Client: What is the target, and where is its site?

Consultant: It is ribosomal protein L25 from Buchnera aphidicola, part of the 50S subunit. The site spans strands and loops that mix lysines and arginines with hydrophobic side chains.

Client: The target sequence is: MITINASKRNFCGTKNSRKLRLKNYFPSIIYGKKKSSILIQLKQDDILNLFNKNTLTNANFLIIIEDIQINVKLKEIQKHPFKNKFIHIDFVRI

My starting nanobody, numbered sequentially rather than by an antibody scheme, is: QVQLVESGGGLAKPGGSLRLSCVATGTLSDSNLSGWYRQAPGKDRELVAEIINGRPPNYADSVKGRFTISRDDAKNAVYLQMSDLKSEDTAVYYCNIRYLDWDDDGISEYDYWGQGTRVTVSS

Backbone model:
Amino acid sequence: MITINASKRNFCGTKNSRKLRLKNYFPSIIYGKKKSSILIQLKQDDILNLFNKNTLTNANFLIIIEDIQINVKLKEIQKHPFKNKFIHIDFVRI
Amino acid sequence: QVQLVESGGGLAKPGGSLRLSCVATGTLSDSNLSGWYRQAPGKDRELVAEIINGRPPNYADSVKGRFTISRDDAKNAVYLQMSDLKSEDTAVYYCNIRYLDWDDDGISEYDYWGQGTRVTVSS
Repeated sequence: MITINASKRNFCGTKNSRKLRLKNYFPSIIYGKKKSSILIQLKQDDILNLFNKNTLTNANFLIIIEDIQINVKLKEIQKHPFKNKFIHIDFVRI
Repeated sequence: QVQLVESGGGLAKPGGSLRLSCVATGTLSDSNLSGWYRQAPGKDRELVAEIINGRPPNYADSVKGRFTISRDDAKNAVYLQMSDLKSEDTAVYYCNIRYLDWDDDGISEYDYWGQGTRVTVSS
């Protein structure tokens, strides 16, 4: 079982136009199972190291947000076209 | 700066159809997530449908088979085709678009919402 530490994202701005700035993190989302989506952020280095060490096809993950733990599977990865950086990752609840 | 304009709401009879449109004004660099949410009086806002770039659309169970979400990138638009409308579909419908932009220092995520368009289904 593969564990990922995450934190919730905090947006700034008006209710109809909000912005979040991340430097060493990237945004990720947990959705599915008819529950509200959870907007999280992940550290670039943590996820890069995880993917370099593991075969992650069909892997299940445990995402830890403070005292909340969520079982998920990888749904989609968006990577930077020219840099070794993640842009966004989707997880779906199992 | 992006603004979202919803249209297409109105009054419908049970079994009828409506098509909601959400047109983004301004420049979008890349849109990763588009969706429709609804809020009935006295209830929390709930997801109706969403399109995540590169993935099949996701729908709430209550609307599967009746509603279809789609995108038209040439028009900067997101649509919700609603068919077989029921009284429980009565709500204000909100469009949501999230997109990412990045530079050498980091990643910015933007979260835009429309003002809402009312749908009323009654006999």

Consultant: All structures and outcomes here come from computational prediction, not measurement. Each variant is compared with the baseline, the best design so far.

Client: Is the variant with L33F in CDR1 and Y110F in CDR3 predicted to bind more strongly?

Consultant: Yes, it appears to, and it becomes the baseline. The start has no reliable docking position, whereas now F110 rests against target K19. F33 makes no consistent contact, but neither replacement can be credited alone.

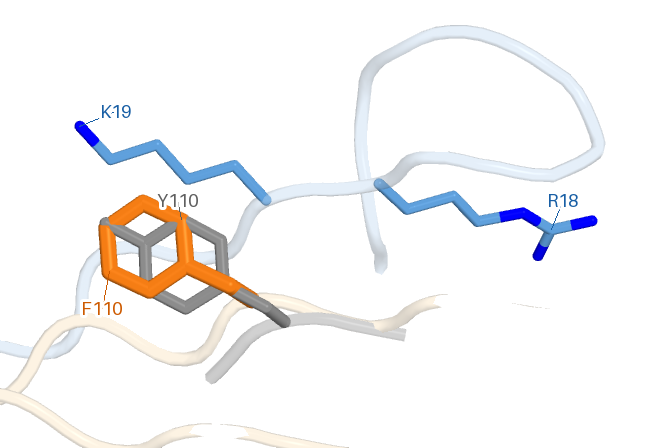
Y110F near target R18 and K19, with the old side chain gray, the new one orange and target residues blue. Throughout, dashed lines are the polar contacts of just the one model drawn; the text counts only contacts that most of the models share.

Client: Is E109F, in CDR3, worth synthesizing for tighter binding?

Consultant: No, it is predicted to bind far worse. E109 forms a salt bridge with target R9, touches F11 and hydrogen-bonds backbone to backbone with L20. With phenylalanine, the model cannot place the binder reliably, perhaps because a bulky neutral ring cannot replace that charge pair.

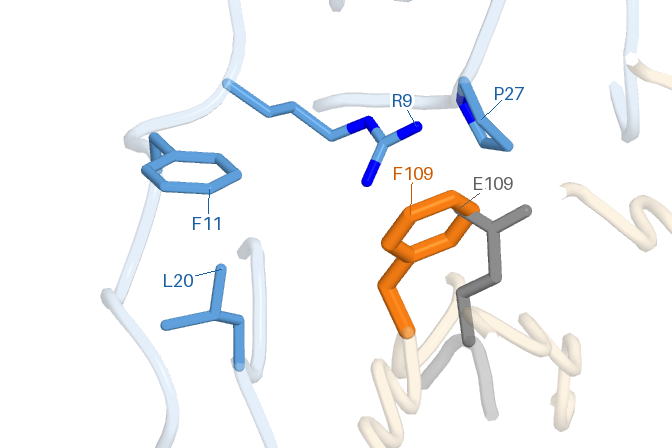
E109F beside target R9, F11, L20 and P27.

Client: Would P56Y in CDR2 with S108D in CDR3 be expected to raise or lower binding?

Consultant: Raise it, most likely, so both carry forward. P56 has no stable contact, while Y56 lies against target Y31 and K75 and hydrogen-bonds to E76. Serine 108 hydrogen-bonds to target R21, whereas aspartate forms salt bridges with both K19 and R21. Either replacement could explain the gain.

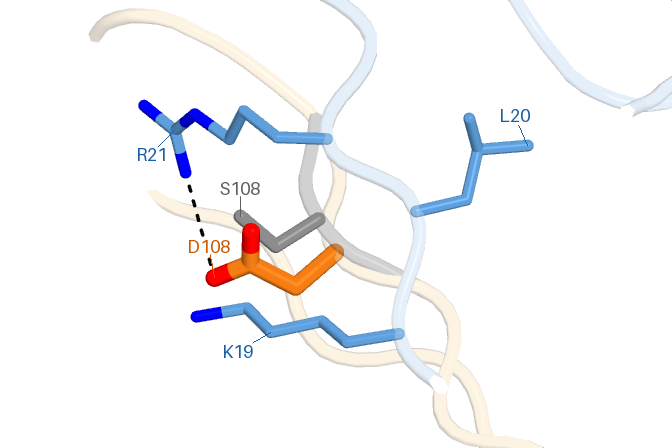
S108D with target K19, L20 and R21.

Client: Does G106L, in CDR3, leave binding better or worse?

Consultant: Neither; predicted binding is about equal, so the baseline stays. Glycine only grazes the target, while leucine leans on its R21 and K23. The binder's D103 loses its salt bridge to R21, possibly offsetting that packing.

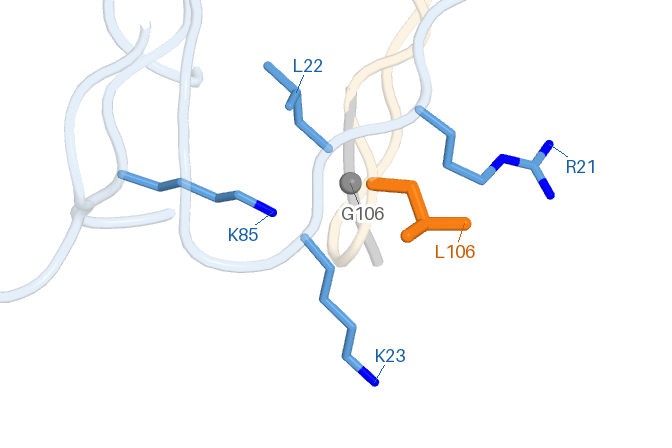
G106L among target R21, L22, K23 and K85.

Client: Is D108P predicted to bind more strongly?

Consultant: No, it appears far weaker, and no dependable complex emerges. Proline removes the charge that pairs with target K19 and R21, and may also distort CDR3.

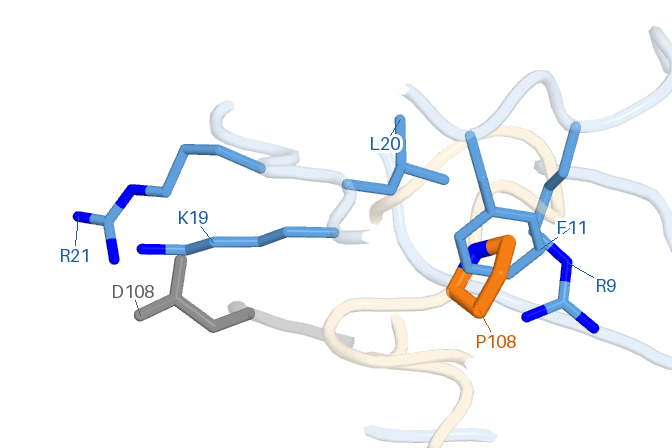
D108P laid onto the baseline's pose, near target K19, L20 and R21.

Client: Is R55I in CDR2 with D104N in CDR3 worth making?

Consultant: Probably not; predicted binding looks unchanged. Isoleucine gives up R55's salt bridge with target E76. N104 touches target K83 as aspartate does, and adds a backbone hydrogen bond with K85. Either both original charges are dispensable or the effects cancel.

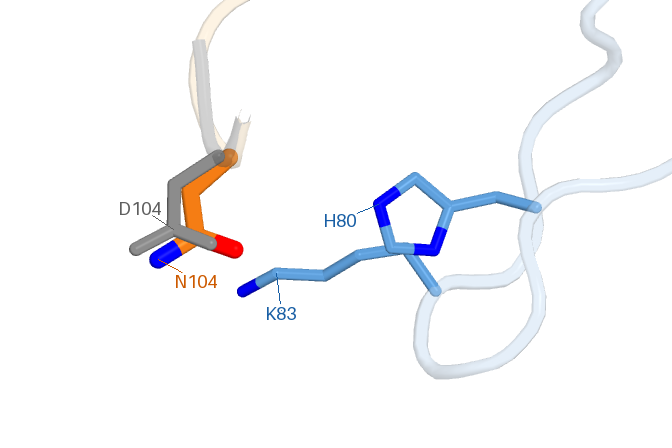
D104N near target H80 and K83.

Client: Would D108G be expected to raise or lower binding?

Consultant: Lower it sharply, most likely. Glycine only brushes target K19, L20 and R21, and both of aspartate's salt bridges vanish. The binder's D101 pairs with K19 instead, apparently without compensating. Together with proline, this suggests the acidic side chain matters, though glycine may also loosen the loop.

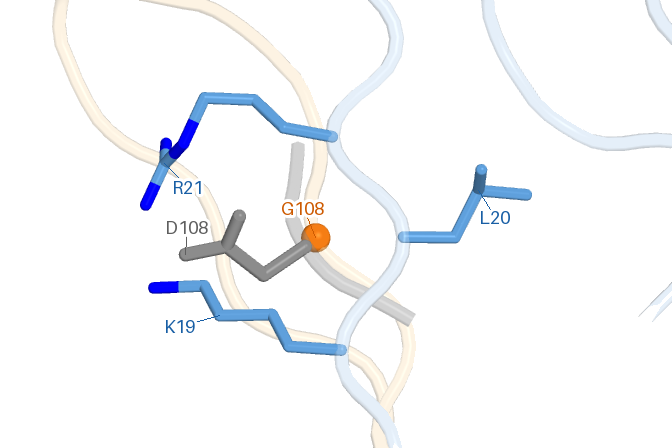
D108G beside target K19, L20 and R21.

Client: Tell me whether D103N with D111N, both in CDR3, leaves binding better or worse.

Consultant: Worse, by prediction. Position 103 trades its salt bridge with target R21 for a hydrogen bond. Position 111 keeps its backbone bond to target R18 but loses their salt bridge. Neutral amides probably suit these arginines less well, though the two effects cannot be separated.

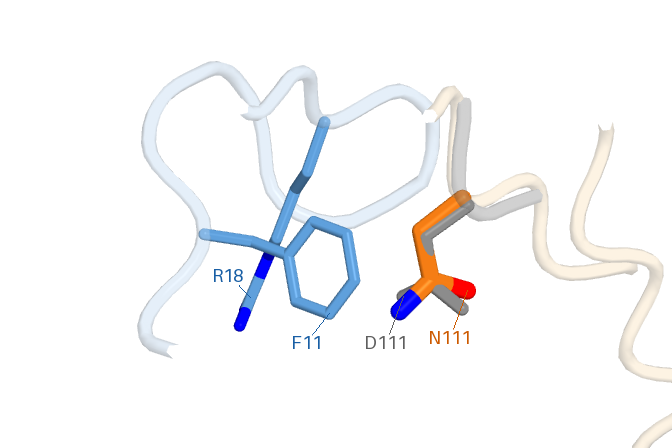
D111N with target F11 and R18.

Client: Is N53G in CDR2 with L100D in CDR3 predicted to bind more strongly?

Consultant: No, it appears far weaker, with no trustworthy placement. N53 hydrogen-bonds to target D90, which a glycine lacks the side chain to do. L100 sits against target P27 and H88, where burying a charge could be costly. Either replacement may be responsible.

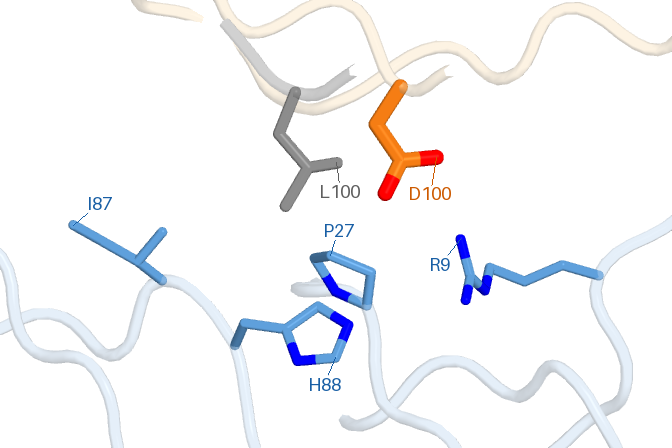
L100D near target R9, P27, I87 and H88.

Client: Is N53H worth synthesizing?

Consultant: Probably not; the model shows comparable binding. Histidine rests against target D90 in place of asparagine's hydrogen bond, so that bond seems replaceable by other contact.

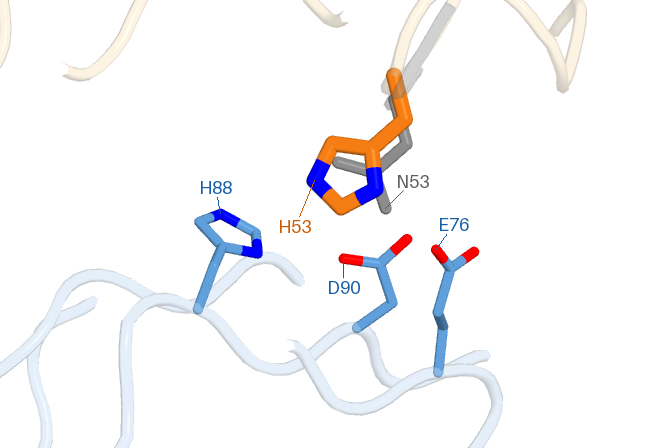
N53H beside target E76, H88 and D90.

Client: Would L100R with E109G, both in CDR3, raise or lower expected binding?

Consultant: Lower it greatly, most likely; the binder finds no convincing position. Arginine puts a charge where leucine meets target P27 and H88, and glycine removes the salt bridge to target R9. Both are plausible causes.

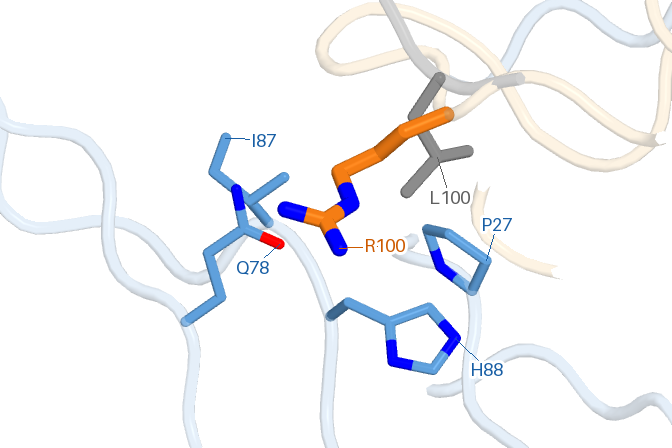
L100R laid onto the baseline's pose, near target P27, Q78, I87 and H88.

Client: Does F33T in CDR1 with F110K in CDR3 leave binding better or worse?

Consultant: Worse, the model suggests. In the current baseline F33 touches target I29, a contact threonine loses. F110 lies along target K19, while lysine hardly reaches R18 or K19, and the binder's D108 loses its bridge to K19. Charge repulsion may contribute, but neither replacement is isolated.

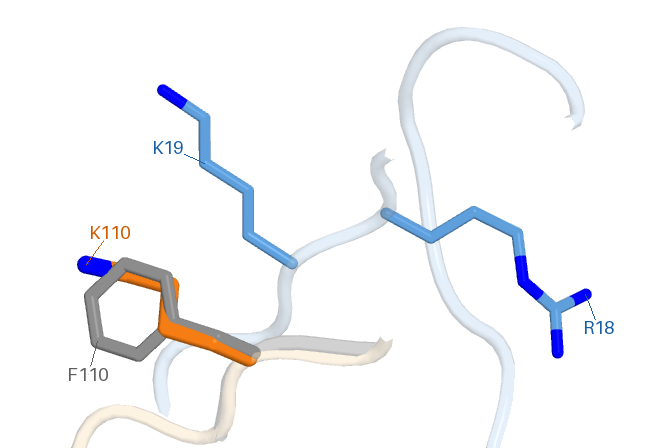
F110K near target R18 and K19.

Client: Is I52S, in CDR2, predicted to bind more strongly?

Consultant: No, it appears weaker. Isoleucine covers target I29 and Y31, whereas serine merely skims D90. The binder's N53 and Y56 also lose hydrogen bonds, so this hydrophobic contact may steady the whole loop.

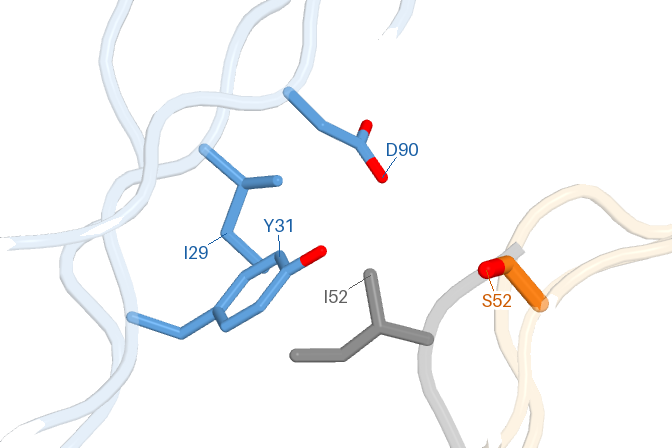
I52S with target I29, Y31 and D90.

Client: Is N58Y, in CDR2, worth making?

Consultant: Yes, likely; it is predicted to bind better and becomes the baseline. Asparagine scarcely meets the target, while tyrosine spreads over its K34, K35 and S36. The ring probably suits the lysines' long hydrocarbon stems. The binder also gains hydrogen bonds from N32 to target H88 and from E50 to the S37 backbone, although R55 and Y56 lose their bonds to target E76, and I52 leaves I29.

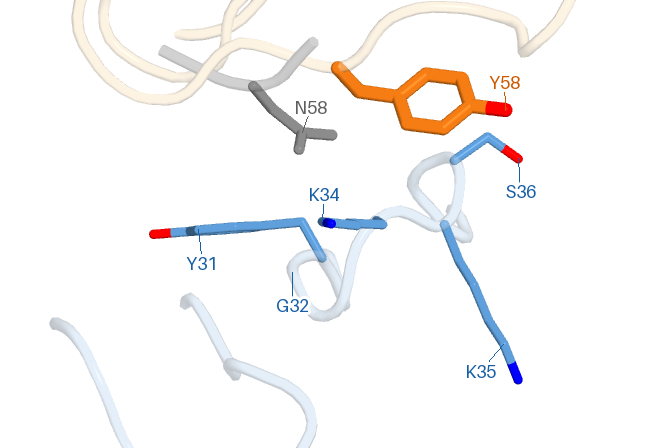
N58Y beside target Y31, K34, K35 and S36.

Client: Would I107V with F110Y, both in CDR3, raise or lower expected binding?

Consultant: Neither; it would likely stay level, so neither is kept. Valine retains isoleucine's backbone bond to target L22 and its contacts with P27 and I87, but no longer reaches F26. Tyrosine meets target K19 as phenylalanine does, suggesting either ring serves.

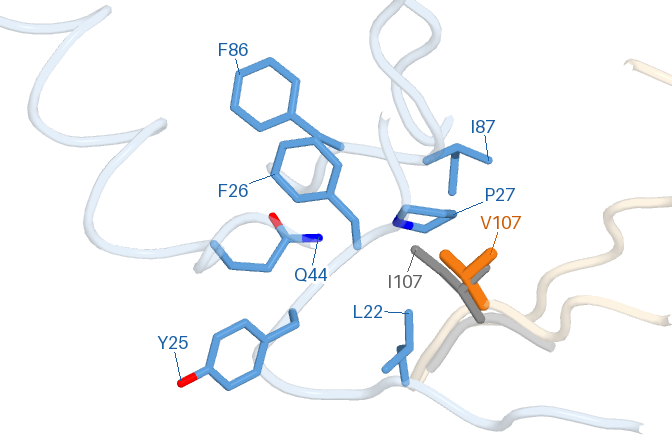
I107V among target L22, F26, P27 and I87.

Client: Tell me whether I52F, in CDR2, leaves binding better or worse.

Consultant: Worse, in the prediction. Phenylalanine touches target I29 as well as Y31, which isoleucine already contacts. However, the binder's E50 loses its bond to the target S37 backbone, Y58 leaves S36 and W102 leaves Q78. The larger ring may displace these contacts.

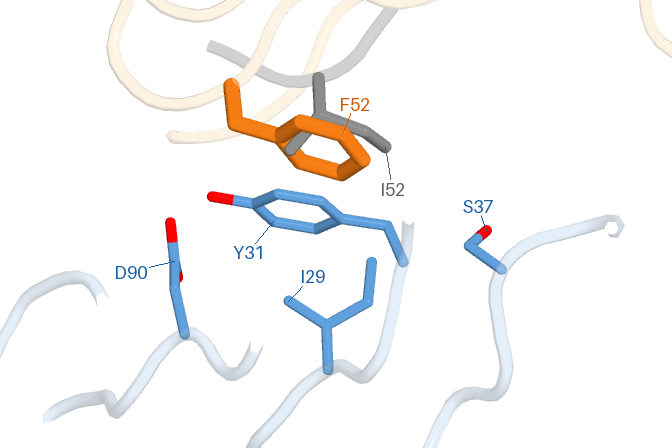
I52F with target I29, Y31, S37 and D90.

Client: Which design comes out best overall?

Consultant: The one carrying L33F, P56Y, N58Y, S108D and Y110F. It is predicted to bind far better than the start, with moderate confidence in its interface.

Its sequence is: QVQLVESGGGLAKPGGSLRLSCVATGTLSDSNFSGWYRQAPGKDRELVAEIINGRYPYYADSVKGRFTISRDDAKNAVYLQMSDLKSEDTAVYYCNIRYLDWDDDGIDEFDYWGQGTRVTVSS

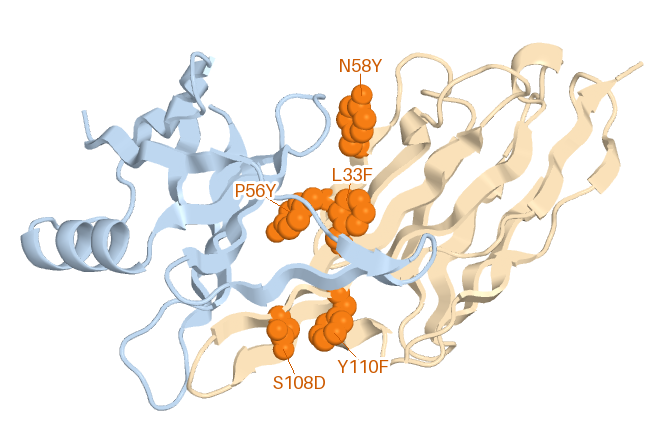
The whole final complex, with the target pale blue, the binder pale orange and side chains that differ from the start as orange spheres.

Client: What does this target want from a binder?

Consultant: The predictions favor an acidic CDR3 facing the target's basic residues. Binder D108 pairs with K19 and R21, and E109 with R9; these have the clearest support from single replacements. D103 and D111 pair with target R21 and R18, with evidence only as a pair. Backbone hydrogen bonds from binder positions 107, 109, 111 and 113 line up with target L22, L20, R18 and N16.

Around those charges, the models favor leucine at binder position 100, a branched hydrophobic residue at 107 and an aromatic ring at 110, though these are only varied alongside other replacements. In CDR2, they favor isoleucine at 52 against target Y31, with tyrosine at 56 near Y31 and K75 and at 58 along the K34 loop.

They argue against removing the acids at 108 or 109, and against shrinking 52 to serine or enlarging it to phenylalanine. Less certainly, they disfavor a charge at 100, lysine at 110, and neutralizing 103 and 111 together. Extra contact alone, as at 106, need not improve predicted binding.